A tyrosine sits on a helical face of the DH domain of human Alsin, amid leucines, serines and many positively charged side chains. That face is the target of a 70-residue minibinder.

Target sequence: GYIASLHELATTERRFYSKLSDIKSQILRPLLSLENLGTTTTVQLLQEVASRFSKLCYLIGQHGASLSSFLHGVKEARSLVILKHSSLFLDSYTEYCTSITNFLVMGGFQLLAKPAIDFLNKNQELLQDLSEVNDENTQLMEILNTLFFLPIRRLHNYAKVLLKLATCFEVASPEYQKLQDSSSCYECLALHLGRK

Starting binder: MTEEEFEKFKAEAEKKVDDFLEEYDGDYDEDEESAILKEVIDSFKPYLADEGDDEIQDVLDELFERVANN

A model of the two together, with the target as the first chain:
Amino acid sequence: GYIASLHELATTERRFYSKLSDIKSQILRPLLSLENLGTTTTVQLLQEVASRFSKLCYLIGQHGASLSSFLHGVKEARSLVILKHSSLFLDSYTEYCTSITNFLVMGGFQLLAKPAIDFLNKNQELLQDLSEVNDENTQLMEILNTLFFLPIRRLHNYAKVLLKLATCFEVASPEYQKLQDSSSCYECLALHLGRK
Amino acid sequence: MTEEEFEKFKAEAEKKVDDFLEEYDGDYDEDEESAILKEVIDSFKPYLADEGDDEIQDVLDELFERVANN
Repeated sequence: GYIASLHELATTERRFYSKLSDIKSQILRPLLSLENLGTTTTVQLLQEVASRFSKLCYLIGQHGASLSSFLHGVKEARSLVILKHSSLFLDSYTEYCTSITNFLVMGGFQLLAKPAIDFLNKNQELLQDLSEVNDENTQLMEILNTLFFLPIRRLHNYAKVLLKLATCFEVASPEYQKLQDSSSCYECLALHLGRK
Repeated sequence: MTEEEFEKFKAEAEKKVDDFLEEYDGDYDEDEESAILKEVIDSFKPYLADEGDDEIQDVLDELFERVANN
């Protein structure tokens, strides 16, 4: 039912937040700390990626915390932030996708200086674990692409859960309409951003 | 980010929330709420990935809570 679906969303959101936090702390922050990362333009583009990734990470963390507070009877007002603040979430995803696309169009991770490439190679097992790539023969660049598009793949999950929650209400109800409309927005954005 | 820069951006974000709450007097919809939260997060845009991230998250959590509880 409705509450069971919210528990599932809260569990997966906390898990997803933990993954994004690990990517930020174990990959992005150390990478950006290197003295010779690449050209000034490459560094600036990657810094923008990190900033937009961090904004998403914060919002996802807030969503998980709000759901948990609601489900444990602590808070009643902000339980489903992806519905209540859908424009904020969708805008943040669009900003992130723009940042990663700009970085990748300029050559992306292939244009990083040797110390950065060495760091990524040394951490290839961690990158594979975080990206959930199952094929051990997958090349580093494909792993990195999969990893940094995980947030965009999550949009499909939000669309699915919102539609599942909608089925708990009558089709004519305002609740159904709001959940269905939000689900459609997340799915539409996911398809649009995923076609790149 | 320096301590002086952090306190400046913190004060600016706090002022945005203070002004918002005073202007609306607790009478705002979800779109208006989303807009102020976006402004608050974006005020820290240059520093969101920096080493001071935990301090920024604490400020954001406080400001989000102030907006949500009105």

The tyrosine is Tyr58, and the binder's helices 2 and 3 both pack against it. Every structure here, and every verdict on binding, is computed rather than measured. Each trial mutates the running best, initially the starting binder.

Q: What does L48W do in helix 2?

A: Computed binding stays about level. Binder Leu48 rests against target Lys55, while tryptophan also reaches Ser51, Ser54 and Tyr58. Neighbouring binder residues lose contacts, which may offset the gain. Leucine stays.

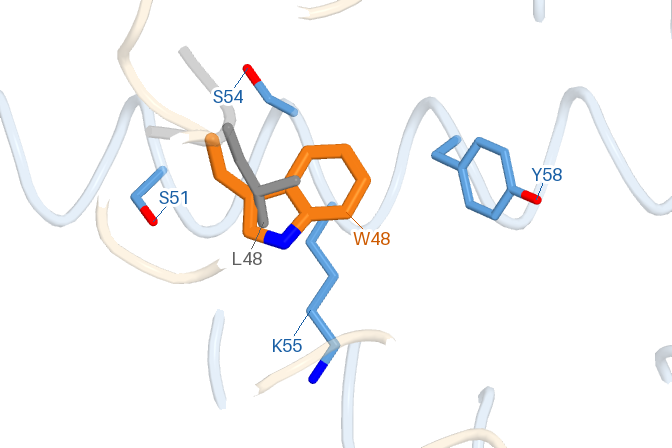
L48W beside target Ser51, Ser54, Lys55 and Tyr58, with the old side chain gray, the new one orange and target residues blue. Throughout, dashed lines are the polar contacts of just the one model drawn; only those that persist from model to model count as bonds in the text.

Q: How do S43I and K45D fare in the same helix?

A: They make little predicted difference and are dropped. Binder position 43 has no lasting target contact either way. Asp45 turns a like-charge encounter with target Arg52 into a salt bridge but gives up lysine's bridge to target Glu48, plausibly an even trade.

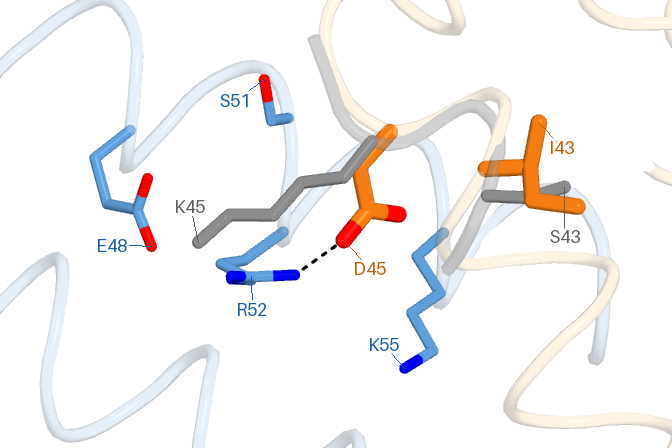
K45D and S43I with target Glu48, Ser51, Arg52 and Lys55.

Q: What about L60M in helix 3?

A: It is expected to hurt. Both side chains lie against target Tyr58, but the backbone hydrogen bond to it disappears with methionine. The branched, less flexible leucine may seat the ring better, and it is retained.

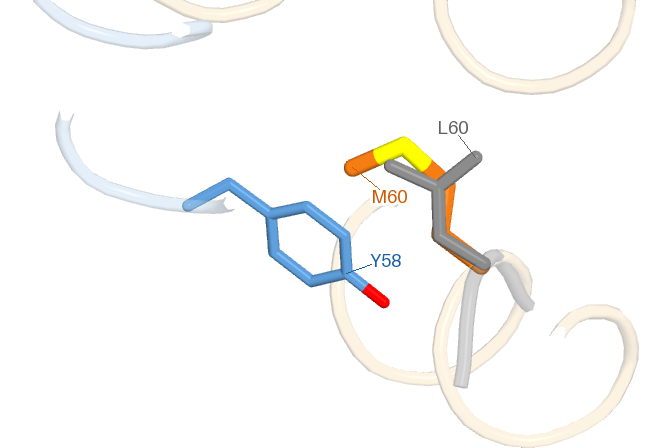
L60M next to target Tyr58.

Q: What happens with E30D, A49N, L60T and F64D together?

A: Computed binding goes down sharply, and the set is discarded. The binder cannot be placed reliably, so its new contacts are unknown. Its Leu60 and Phe64 both cover target Tyr58, making their small polar replacements likely suspects, though neither is isolated.

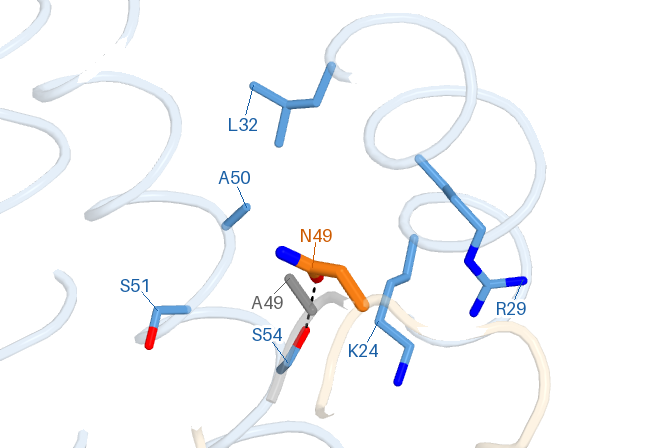
A49N with target Lys24, Arg29, Leu32, Ala50, Ser51 and Ser54.

Q: And D53G with Q57F in helix 3?

A: The pair roughly ties the running best in silico and is not kept. Glycine forfeits salt bridges to target Lys24 and Arg29, while phenylalanine meets target Tyr58 as glutamine does. New contacts from binder Ile41 and Leu48 may compensate.

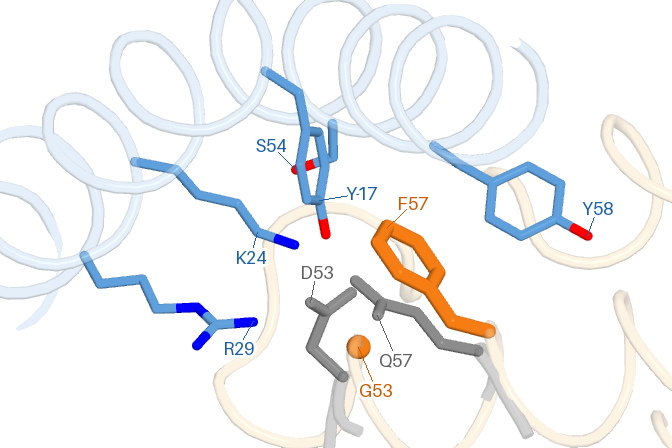
Q57F and D53G with target Tyr17, Lys24, Arg29, Ser54 and Tyr58.

Q: What comes of E30Y and E65A?

A: This design is predicted to bind far more weakly, with no dependable placement, and is dropped. In the running best, Glu30 pairs with target Lys178 and Glu65 with target Arg78. Removing both acids may weaken attraction to this basic surface, or the bulky tyrosine may fit poorly.

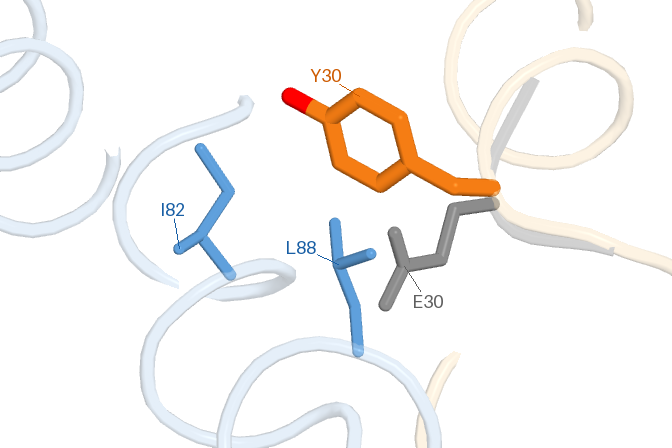
E30Y with target Ile82 and Leu88, the old binder overlaid on the new pose.

Q: How does F64W play out in helix 3?

A: Computed binding goes up, making this the running best. Phenylalanine contacts target Tyr58 and Gln62. Tryptophan keeps both and extends to Leu59, Val81 and His85, although binder Ile41 loses touch with Leu59. The larger ring appears to fill space between target helices.

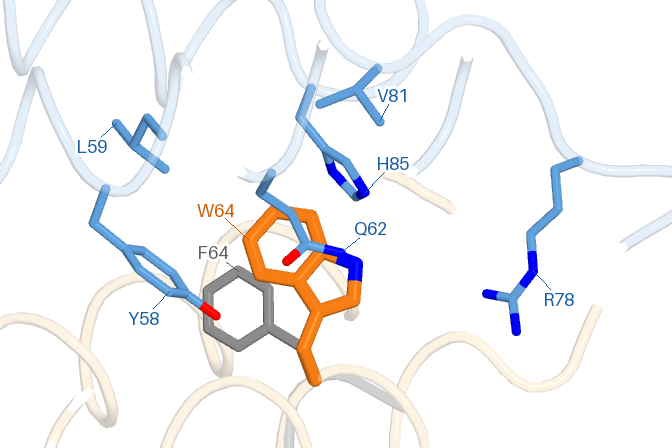
F64W among target Tyr58, Leu59, Gln62, Arg78, Val81 and His85.

Q: What do K45P and A68E do?

A: Predicted binding hardly moves, so neither is carried forward. Proline loses lysine's contacts with target Ser51 and Arg52, and it generally strains helices. Binder Glu68 forms salt bridges to target Arg78 and Lys84, perhaps balancing the cost.

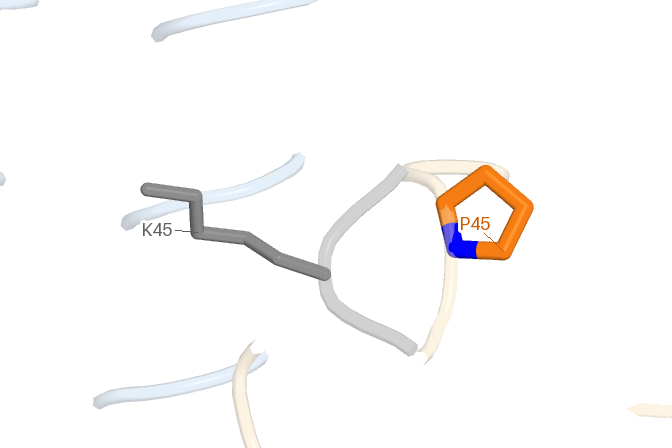
K45P, with the old binder overlaid on the new pose and no target residue near enough to draw.

Q: What about K45E with the loop mutation D50S?

A: The pair is predicted to improve binding and joins the running best. Binder Glu45 still lies against target Ser51 and Arg52 and now forms a salt bridge with the arginine, despite nearby target Glu95. Binder Ser50 makes a backbone hydrogen bond to target Arg29, which aspartate only grazes in the preceding design. Either mutation could be responsible.

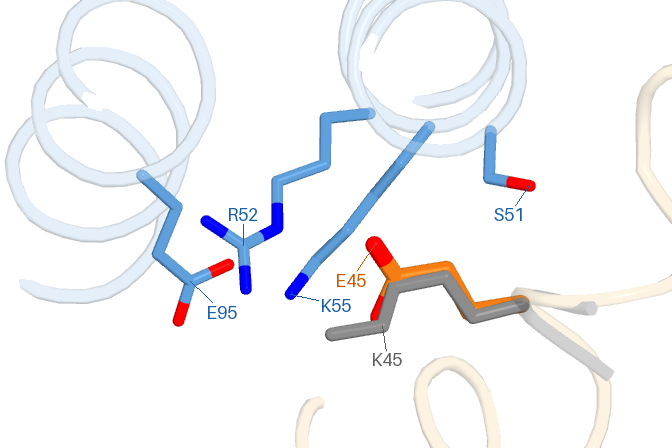
K45E with target Ser51, Arg52, Lys55 and Glu95.

Q: How do E30K, P46H, L60I and W64H fare?

A: They underperform badly in silico, leaving no trustworthy pose, and are rejected. E30K puts a positive charge where the binder faces target Lys84 and Lys178, while W64H shrinks a broadly packed ring. Both could matter, but their effects cannot be separated from the other mutations.

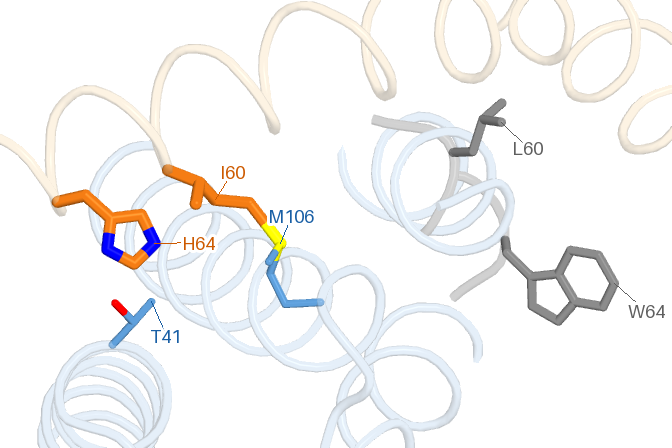
W64H and L60I with target Thr41 and Met106, the old binder overlaid on the new pose.

Q: What follows from E30D with P46L?

A: Computed binding is essentially unchanged, and the running best stands. The shorter Asp30 still leans on target Lys84 but loses the bridge to Lys178, suggesting that bridge is dispensable. Binder position 46 only brushes target Ser51 with either side chain.

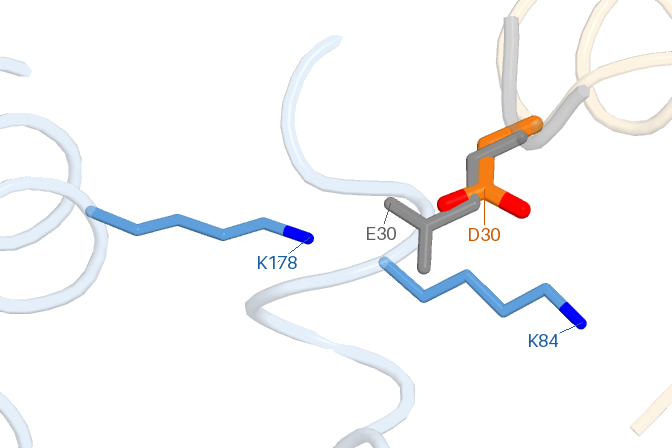
E30D with target Lys84 and Lys178.

Q: What does the reversal W64F do?

A: It is predicted to impair binding, so tryptophan stays. The smaller ring keeps target Tyr58 and Gln62 but loses Leu59, Val81 and His85. This supports the idea that tryptophan's reach is what helps.

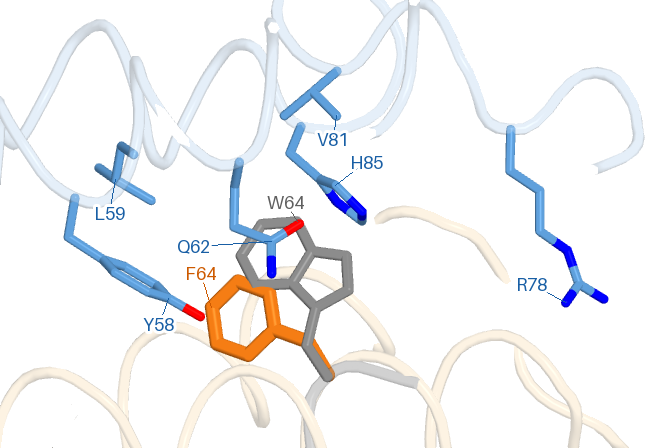
W64F among target Tyr58, Leu59, Gln62, Arg78, Val81 and His85.

Q: What happens with E30D, E45L, D53S and A68E?

A: The design is predicted to bind more tightly and becomes the running best. Binder Leu45 gives up the bridge to target Arg52 but packs along Ser51, Arg52 and Lys55, probably exploiting the carbon stems of the basic side chains. Binder Ser53 replaces bridges to target Lys24 and Arg29 with a hydrogen bond to Arg29. Binder Glu68 takes over from Glu65 in pairing with target Lys75, and Asp30 again loses target Lys178. No single mutation can claim the gain.

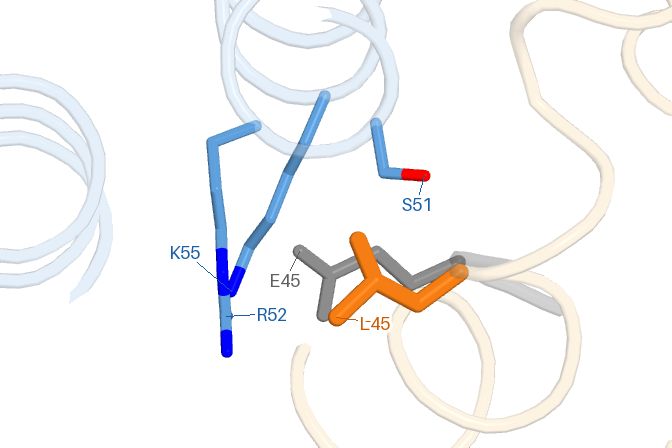
E45L with target Ser51, Arg52 and Lys55.

Q: And L37N, L48T, S53E and W64N?

A: Computed binding goes down, and the set is not kept. Binder Glu53 restores bridges to target Lys24 and Arg29, Thr48 hydrogen-bonds to target Ser51 while leaving Lys55, and binder position 37 remains marginal. Of tryptophan's partners, Asn64 retains only target Gln62. The lost packing plausibly outweighs the new polar contacts.

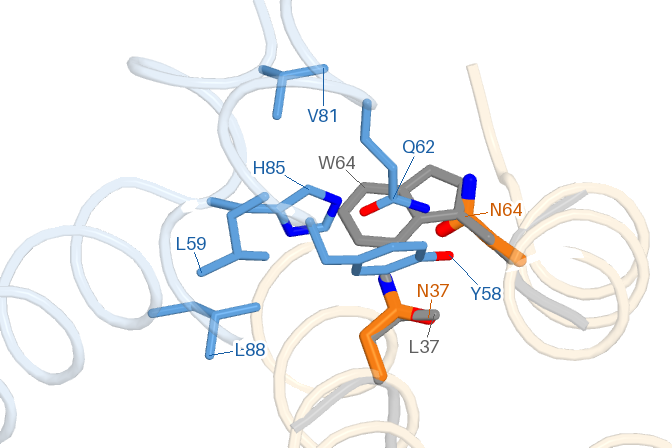
W64N and L37N with target Tyr58, Leu59, Gln62, Val81, His85 and Leu88.

The overall best carries E30D, K45L, D50S, D53S, F64W and A68E. It far outperforms the start in silico, and its interface is modelled with confidence.

Final binder: MTEEEFEKFKAEAEKKVDDFLEEYDGDYDDDEESAILKEVIDSFLPYLASEGSDEIQDVLDELWERVENN

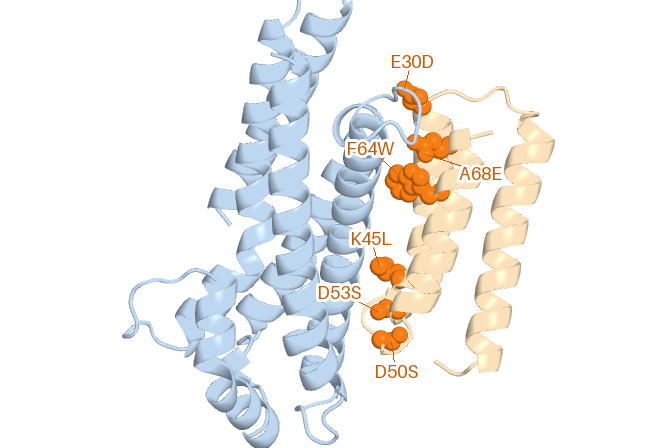
The final complex, with the target pale blue, the binder pale orange and side chains that differ from the start as orange spheres.

The predictions favor a binder that surrounds target Tyr58, using hydrophobic Ile41, Leu60 and Trp64 alongside Gln57 and a hydrogen-bonding Asp61. The clearest preferences come from single mutations: leucine over methionine at 60, and tryptophan over phenylalanine at 64, where it reaches target Leu59, Val81 and His85.

Around that core, the favored design answers target Lys84, Lys55 and Lys75 with the acids Glu33, Asp42 and Glu68. Binder position 45 is permissive, with glutamate and then leucine appearing in improved combinations. Serines at 50 and 53 suit target Arg29, while extra bulk at 48 brings no clear gain.

The predictions argue against combinations that put smaller polar residues at 64 or remove the acid at 30. Extra salt bridges at the rim appear to be no substitute for packing around Tyr58.